# Shaping a nanobody against a DUF2726 domain

The site considered here, on a DUF2726 domain-containing protein from Thiomicrorhabdus, posed a problem of mixed chemistry. Aliphatic side chains from helices, strands and loops lay among several aspartates and a glutamate, so a binder had to cover nonpolar surface without stranding charged groups away from water. Changes were introduced into a nanobody, and each mutant was compared with the running best. All structures and shifts in binding were computed, and none was checked by experiment.

Target sequence: MRLSTSYKAKKQLLSGSESQLYQQLKEIGGTDMHVMPKQSLDHLIEPNINQWERNSGWESLQAQIREHVIDFVICDKEWNIICAIAYIDSNKNERVDPVVINSLDSASVPLITLYSHKDYTSDELADFIAHEVQRVL

Starting nanobody: QVQLQESGGGLVQPGGSLRLSCAASGSGFFLYVMGWYRQAPGKQRELVAAIGPGGTTNYADSVKGRFTISRDNAKNTVYLQMNSLKPEDTAVYYCTASLIDRPPLYWGQGTQVTVSS

Co-folded model of the target and the binder:
């Protein structure tokens, strides 16, 4: 029996504006980096506590971040995480969830916020990303 | 860590042209300000040209209009096109990489440019 709430495939993973940003990011890094769209936050960070301690809460903390999706993650050639990118739809008055901000900050992973209403040239984006990443160093 | 290797130096007559290349290896090329310094015999190293991650360039007054710096992030390479060369441009040229607004962190081994008739 087919359920009335069966699933269907989305046609595209990225919106038009997200796809354009993806292409700009690829242009900036060439073969020197990997651009990974739509990554769960728990792929980037984990709780900084001893998982083996009785009732440490490690899995509960990891579950809290698993639901958050990072729009783009930049890695170097060796797959080291360089930064996370949040791409905010300005038409929806959205902002980055404090859980994402605070967890990435505590892990010293740079978070770069970009907005859909702004037209970034690839050069401006490269300077902005490099500047923000280097501030965390 | 970034490792830098220059090439393209040589002997050229006044008024001639050379193109220096610098191949970068390691990670994060796109994050650095890339540059060229030079050192003539008996003189201190001086900045010749720099190019930021986003392509913004800066030149020493003595080379402005004659030299052009460029970068190709896909190839991890920075170039210095040197036109209208003068004997005063004779020096060892070093490729550099630096953090934004910082002195060079990494240096190549240098390539000799000699301009003489």
């Amino acid at each position: 029996m087919r359920l009335s709430t069966s699933y269907k495939a989305k046609k595209q993973l990225l919106s038009g504006s997200e796809s354009q940003l993806y292409q700009q990011l690829k242009e900036i890094g060439g073969t020197d980096m990997h651009v990974m769209p739509k990554q769960s936050l728990d792929h980037l960070i984990e709780p900084n506590i001893n998982q083996w301690e009785r009732n440490s809460g490690w899995e509960s903390l990891q579950a809290q971040i698993r639901e958050h999706v990072i729009d783009f993650v930049i890695c170097d050639k060796e797959w080291n995480i360089i930064c996370a990118i949040a791409y905010i739809d300005s038409n929806k008055n959205e902002r980055v969830d404090p859980v994402v901000i605070n967890s990435l900050d505590s892990a010293s992973v740079p978070l770069i916020t970009l907005y859909s209403h702004k037209d970034y040239t690839s050069d401006e984006l490269a300077d902005f990303i490099a500047h923000e990443v280097q501030r965390v160093l | 860590q970034v490792q830098l290797q220059e090439s393209g130096g040589g002997l050229v007559q006044p008024g001639g042209s050379l193109r220096l290349s610098c191949a970068a290896s390691g990670s994060g090329f796109f994050l650095y300000v890339m540059g060229w310094y030079r050192q003539a015999p008996g003189k201190q190293r001086e900045l010749v040209a720099a190019i930021g991650p986003g392509g913004t360039t800066n030149y020493a007054d003595s080379v402005k209009g004659r030299f052009t710096i460029s970068r190709d992030n896909a190839k991890n390479t920075v170039y210095l096109q040197m036109n209208s060369l003068k004997p005063e441009d004779t020096a060892v040229y070093y490729c550099t990489a630096s953090l934004i607004d910082r002195p060079p962190l990494y240096w190549g081994q240098g390539t000799q440019v000699t301009v003489s008739s």

Residues were numbered sequentially along each chain, without an antibody numbering scheme. The nanobody's three binding loops are termed CDR1, CDR2 and CDR3.

## 1. Ser27 to Ala and Leu99 to Ala

In the starting nanobody, Ser27 of CDR1 rested against target Asp76 and hydrogen-bonded to Glu78, while Leu99 of CDR3 touched target Gln134. With both changed to Ala, predicted binding worsened. The mutant could not be placed reliably on the target. Losing either the hydroxyl or the leucine's bulk may have been responsible, and the starting design was retained.

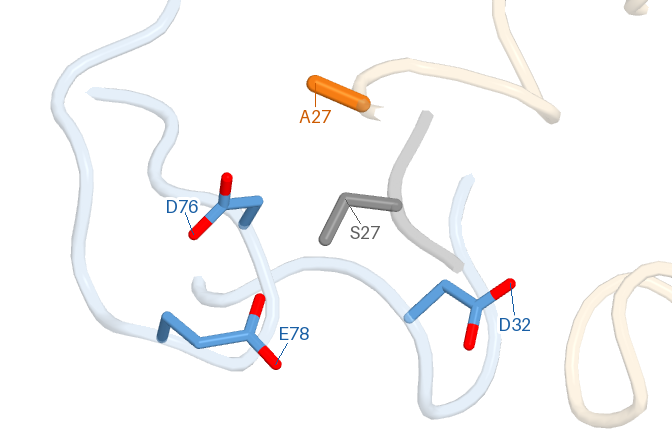
Ser27 to Ala, with the old side chain in gray, the new one in orange, and target Asp32, Asp76 and Glu78 in blue. These views use one predicted model apiece and draw its polar contacts as dashes; the text follows the consensus of the predictions, so the two can differ.

## 2. Phe29 to Met and Leu31 to Phe

The backbone of CDR1 Phe29 hydrogen-bonded to target Asp32. Nearby, Leu31 lay against target Ala130 and Val133, its backbone bonded to Gln134. Binding of this mutant was expected to be weaker than the running best's, and it was set aside. No dependable pose emerged, although a rigid ring at position 31 may have fitted the target helix poorly.

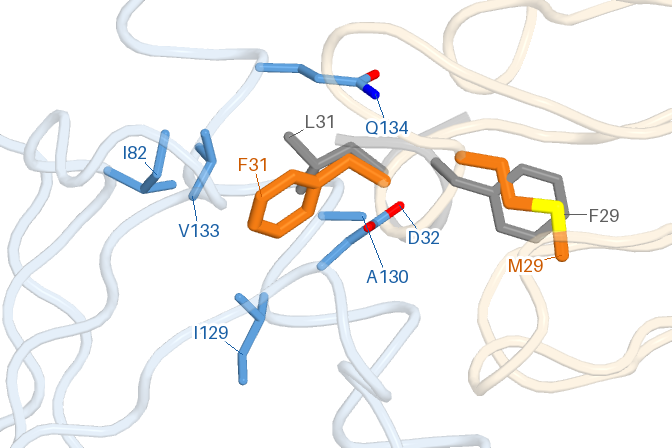
Leu31 to Phe and Phe29 to Met, with target Asp32, Ala130, Val133 and Gln134.

## 3. Ser27 to Asn and Leu99 to Tyr

This mutant again altered the serine beside target Asp76 and Glu78 and the leucine on target Gln134. The pair was a predicted gain for binding and was carried forward. Asn27 lay along target Asp76, Lys77 and Glu78, while Tyr99 reached target Leu137 as well as Gln134. Larger side chains with polar ends probably covered more of these partly polar patches, though neither change was tested alone.

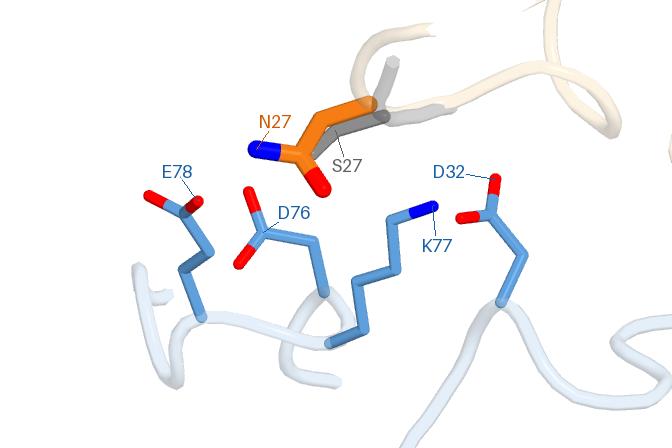
Ser27 to Asn beside target Asp76, Lys77 and Glu78.

## 4. Gly55 to Asn

Gly55 of CDR2 had no persistent contact with the target. According to the model, changing it to Asn likely enhanced binding greatly, and this mutant became the running best. Asn55 hydrogen-bonded to target Asp123. An amide can donate a hydrogen bond to a carboxylate without bringing negative charge, which plausibly explained the gain.

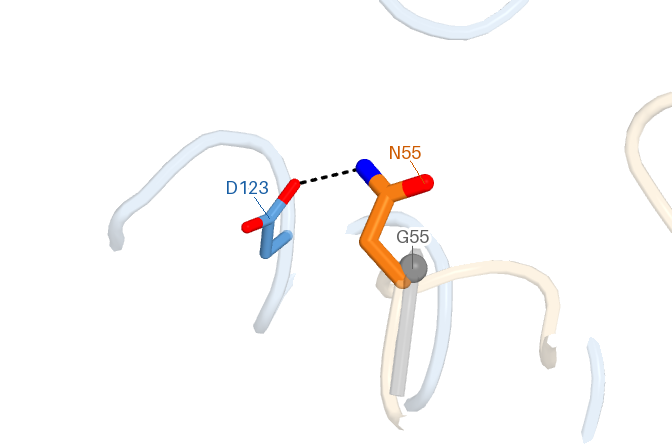
Gly55 to Asn beside target Asp123.

## 5. Pro53 to Tyr

Pro53 of CDR2 sat against Ala126 and Ala130 on a target helix. Introduced here, Tyr was a major setback for predicted binding, so proline was kept. No reliable pose was found. Two alanines a turn apart allow a close approach, and the compact proline probably occupied a space too small for a phenol ring.

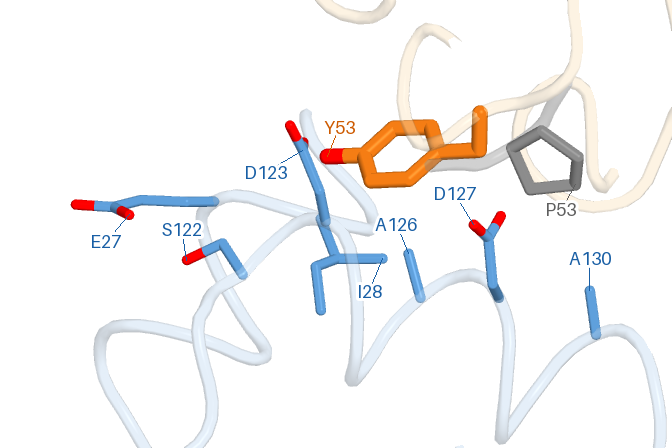
Pro53 to Tyr near target Ala126, Asp127 and Ala130.

## 6. Phe30 to Trp and Arg102 to Lys

Phe30 of CDR1 contacted target Ile28, Gly29 and Met33, whereas Arg102 of CDR3 only grazed target Gln134 and Leu137. Modelled binding improved with the two changes, and both were adopted.

Trp30 kept the phenylalanine's partners and added target Ile74 and Ile129, while Lys102 made no lasting contact. Elsewhere, binder Asn27 exchanged a hydrogen bond to target Glu78 for one to Asp76, and binder Ile100 gained packing against target Gln134. Fuller occupation of a hydrophobic pocket by the indole seemed the likeliest cause, but a contribution from Lys102 could not be excluded.

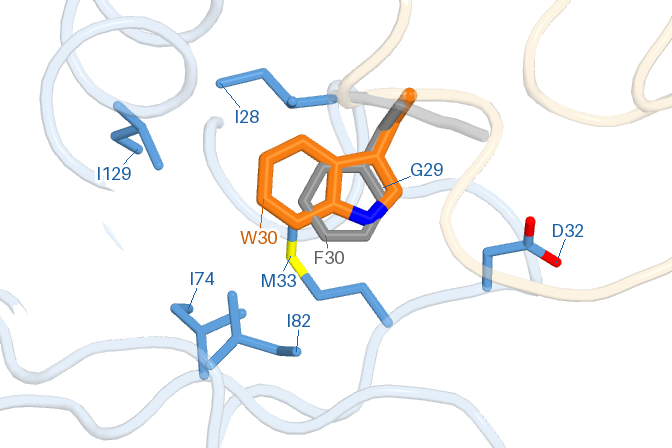
Phe30 to Trp among target Ile28, Gly29, Met33, Ile74 and Ile129.

## 7. Gly26 to Asn and Gly54 to Phe

Both glycines made backbone hydrogen bonds, Gly26 of CDR1 to target Lys77 and Gly54 of CDR2 to target Asp127. This mutant was expected to bind far more weakly than the running best and was discarded. Its placement was uncertain. Glycine permits tight approaches and unusual backbone angles, and either bond may have depended on that freedom.

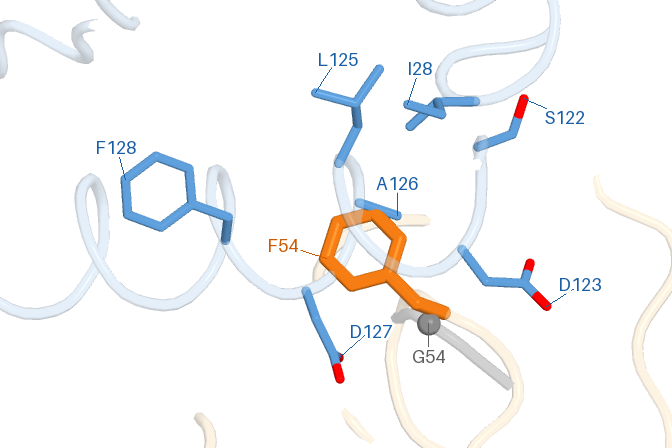
Gly54 to Phe, overlaid on the earlier design's pose, near target Asp123, Ala126 and Asp127.

## 8. Asn27 to His and Gly54 to His

Binder Asn27 lay against target Asp76 and Lys77, hydrogen-bonding to the former and to the backbone of the latter, while Gly54 bonded to target Asp127. The two histidines were a large computed loss for binding and were not kept. Without a trustworthy pose the cause remained open: an imidazole may have failed to reproduce the amide's bonds at 27, or crowded the target helix at 54.

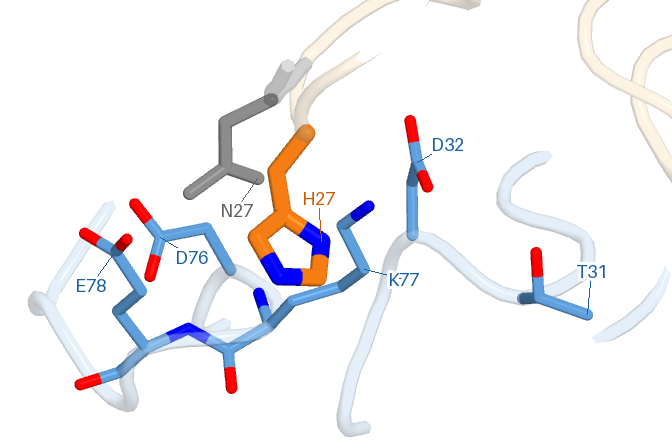
Asn27 to His, overlaid on the earlier design's pose, beside target Asp76, Lys77 and Glu78.

## 9. Gly26 to Tyr and Gly54 to Tyr

Tyrosines replaced the glycines bonded to target Lys77 and Asp127. The model indicated that they likely diminished binding severely, and the running best stood. No convincing complex was obtained. As with the earlier changes to this pair, side chains may have obstructed the approach of the backbone.

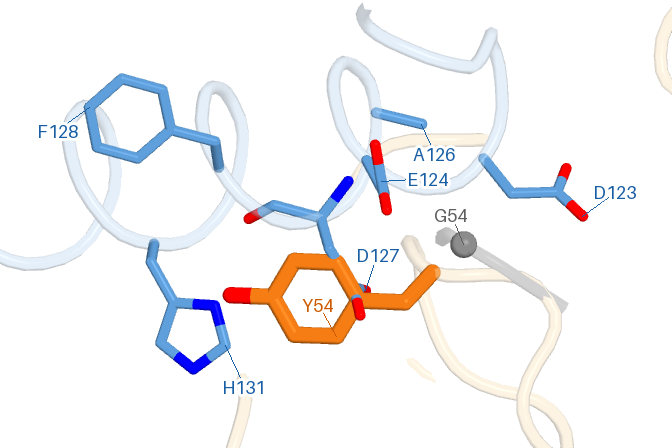
Gly54 to Tyr, overlaid on the earlier design's pose, near target Asp123, Asp127 and His131.

## 10. Trp30 to Thr and Leu31 to Asn

Binder Trp30 occupied the target's isoleucine-rich pocket, and Leu31 covered target Ala130 and Val133. Introduced together, Thr and Asn were a severe setback for predicted binding and were rejected. The new contacts could not be assigned, but small polar residues would probably have buried much less of this nonpolar surface.

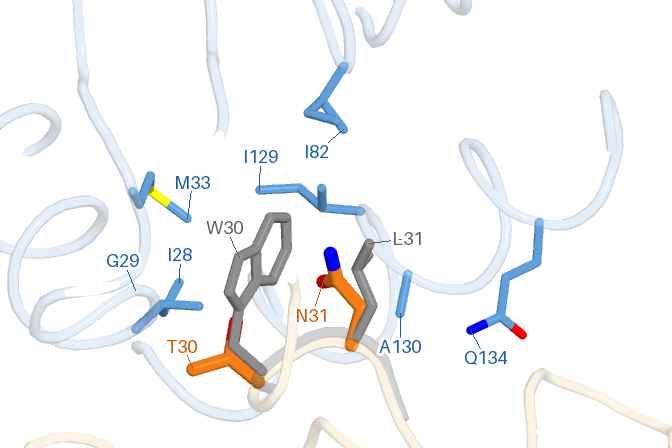
Trp30 to Thr and Leu31 to Asn, overlaid on the earlier design's pose, with target Ile28, Met33, Ile129 and Ala130.

## 11. Gly26 to Tyr and Trp30 to Ile

This mutant altered the glycine bonded to target Lys77 and the tryptophan that reached target Ile74 and Ile129. Predicted binding worsened sharply, and neither change was retained. The pose was unresolved. Isoleucine, although hydrophobic, may have been too short for the pocket, but Tyr26 could equally have caused the loss.

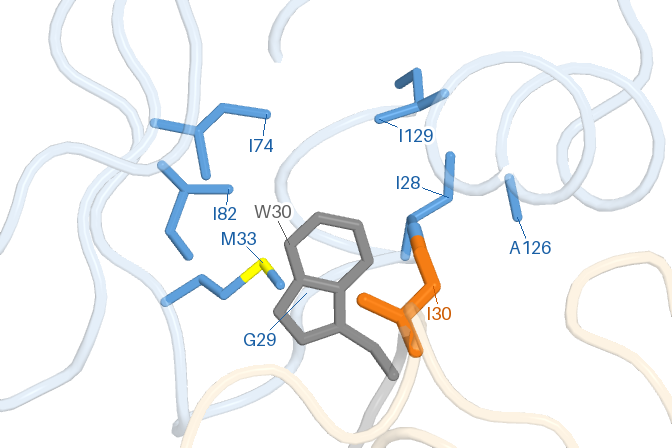
Trp30 to Ile among target Ile28, Met33, Ile74 and Ile129.

## 12. Asn55 to Asp and Tyr99 to Ser

Binder Asn55 touched and hydrogen-bonded to target Asp123, and Tyr99 leaned on target Gln134 and Leu137. Binding was expected to be much weaker than the running best's, so the mutant was dropped. It gave no credible pose. Asp55 would presumably have faced a like charge at target Asp123, while Ser99 offered little of the ring's surface.

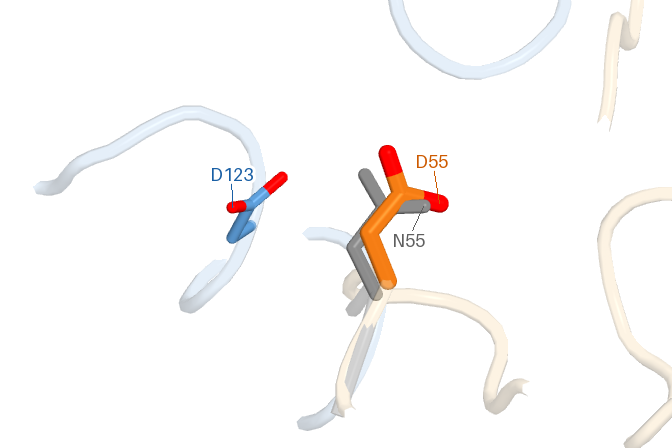
Asn55 to Asp beside target Asp123.

## 13. Gly28 to Leu and Gly54 to Ala

The backbones of binder Gly28 and Gly54 hydrogen-bonded to target Asp32 and Asp127, respectively. Replacing them was a large predicted loss for binding, and both glycines were kept.

Leu28 touched target Asp76 and Ile82, and Ala54 touched target Asp123 and Asp127, but both backbone bonds disappeared. So did the bonds from binder Gly26 and Asn27 to target Lys77, and from binder Phe29 to target Asp32. The added packing apparently could not compensate for a disrupted hydrogen-bond network.

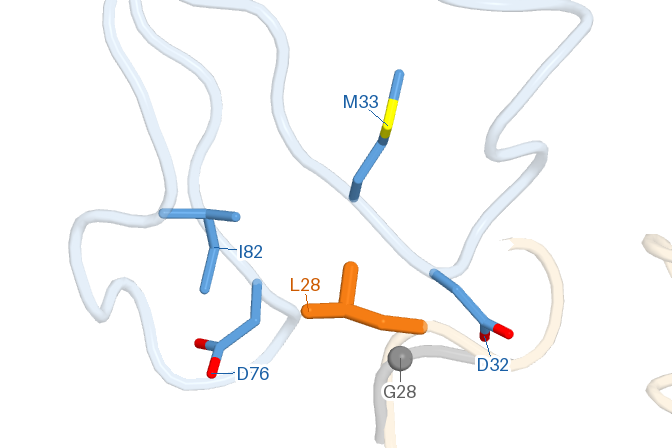
Gly28 to Leu with target Asp32, Met33, Asp76 and Ile82.

## 14. Gly26 to Asn and Asn55 to Ser

Binder Gly26 and Asn55 hydrogen-bonded to target Lys77 and Asp123, respectively. By the model's account, the changes likely diminished binding, and they were not adopted. Both bonds were lost, with Asn26 only brushing target Asp32 and Ser55 scarcely reaching target Asp123. Serine may have been too short to replace the amide, although its effect could not be separated from that of Asn26.

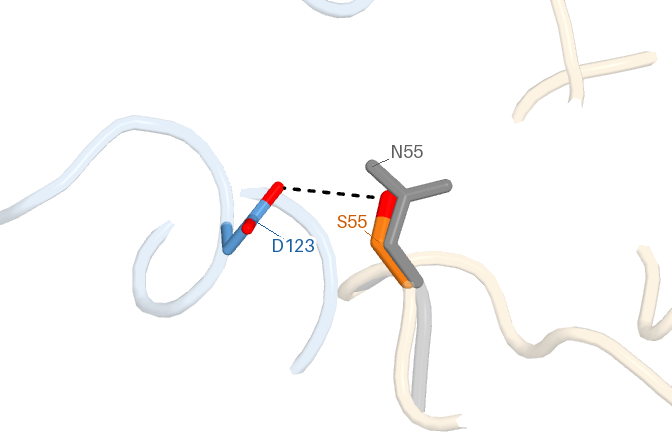
Asn55 to Ser beside target Asp123.

## 15. Gly26 to Tyr and Ile100 to Gln

Ile100 of CDR3 lay across target Ala130, His131 and Gln134, with a backbone bond to Gln134, while Gly26 bonded to target Lys77. In this binder, the two changes were a major setback for computed binding and were discarded. No pose could be trusted. A polar amide may have suited the helix face poorly, though every mutant carrying Tyr26 had fared badly.

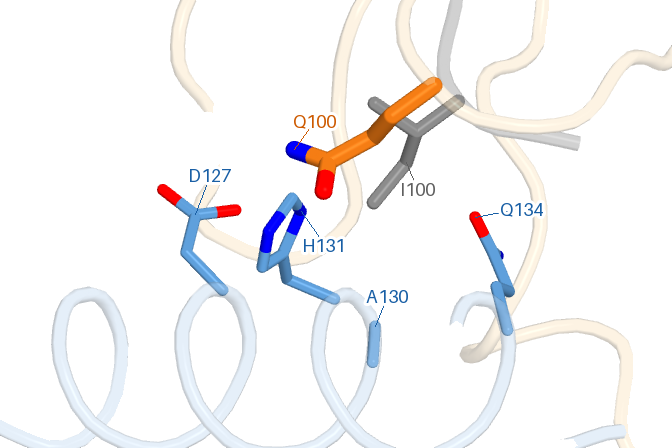
Ile100 to Gln near target Ala130, His131 and Gln134.

## 16. Trp30 to Phe and Ile100 to Val

Two conservative changes trimmed binder Trp30 in the hydrophobic pocket and Ile100 on target Ala130, His131 and Gln134. Predicted binding worsened, leaving the running best unchanged. Phe30 no longer reached target Ile74 or Ile129, and Val100 kept only its backbone bond to target Gln134. Binder Asn27 also returned to target Glu78, losing its bonds to Asp76 and the Lys77 backbone. Reduced nonpolar burial at one or both changed positions was a plausible cause.

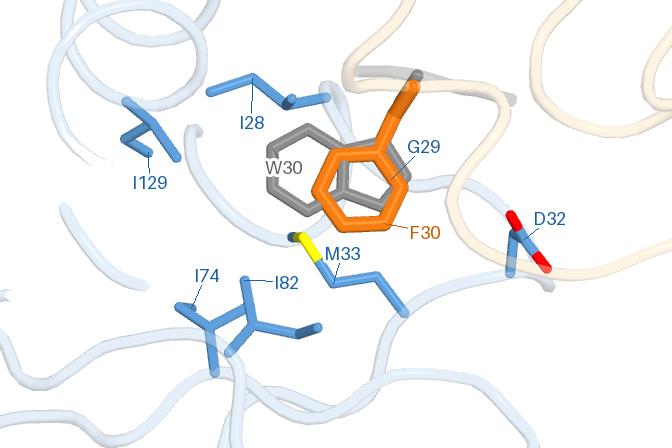
Trp30 to Phe among target Ile28, Gly29, Met33, Ile74 and Ile129.

## The preferred design and the demands of the site

The best design overall was mutant 6, which combined Ser27 to Asn, Phe30 to Trp, Gly55 to Asn, Leu99 to Tyr and Arg102 to Lys. It was predicted to bind far better than the starting nanobody, with moderate confidence in its modelled interface.

Final nanobody: QVQLQESGGGLVQPGGSLRLSCAASGNGFWLYVMGWYRQAPGKQRELVAAIGPGNTTNYADSVKGRFTISRDNAKNTVYLQMNSLKPEDTAVYYCTASYIDKPPLYWGQGTQVTVSS

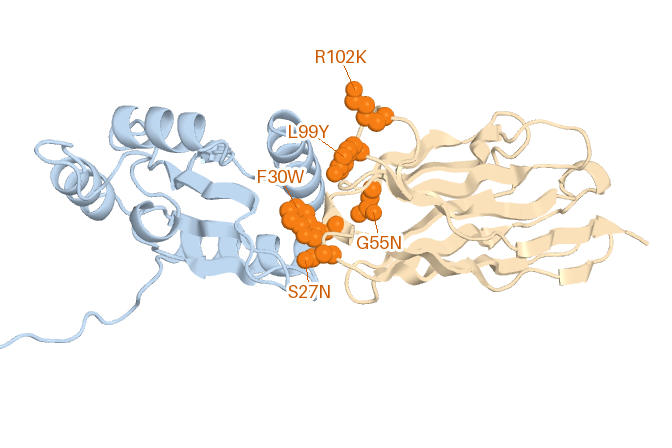
The final complex, with the target in pale blue, the nanobody in pale orange and the side chains that differ from the start as orange spheres.

The predictions favored a binder with a fitted hydrophobic center: a large aromatic at position 30 reaching target Ile74 and Ile129, with Leu31, Ile100 and a compact Pro53 against the helix bearing target Ala130. Around it, they favored Tyr99 over target Gln134 and Leu137, and neutral amides at 27 and 55 facing target Asp76 and Asp123. Only Asn55 had its benefit isolated. Framework Asn73 and Asn76 added hydrogen bonds to the backbone of target Ile28 and to target Asp32, respectively.

The predictions also favored keeping binder glycines 26, 28 and 54, whose backbones bonded to target Lys77, Asp32 and Asp127. Every mutant that replaced one fared worse, although each carried two changes. On this evidence, the features to avoid were side chains at those glycines, bulk at 53, negative charge at 55, and smaller or polar residues in the hydrophobic center.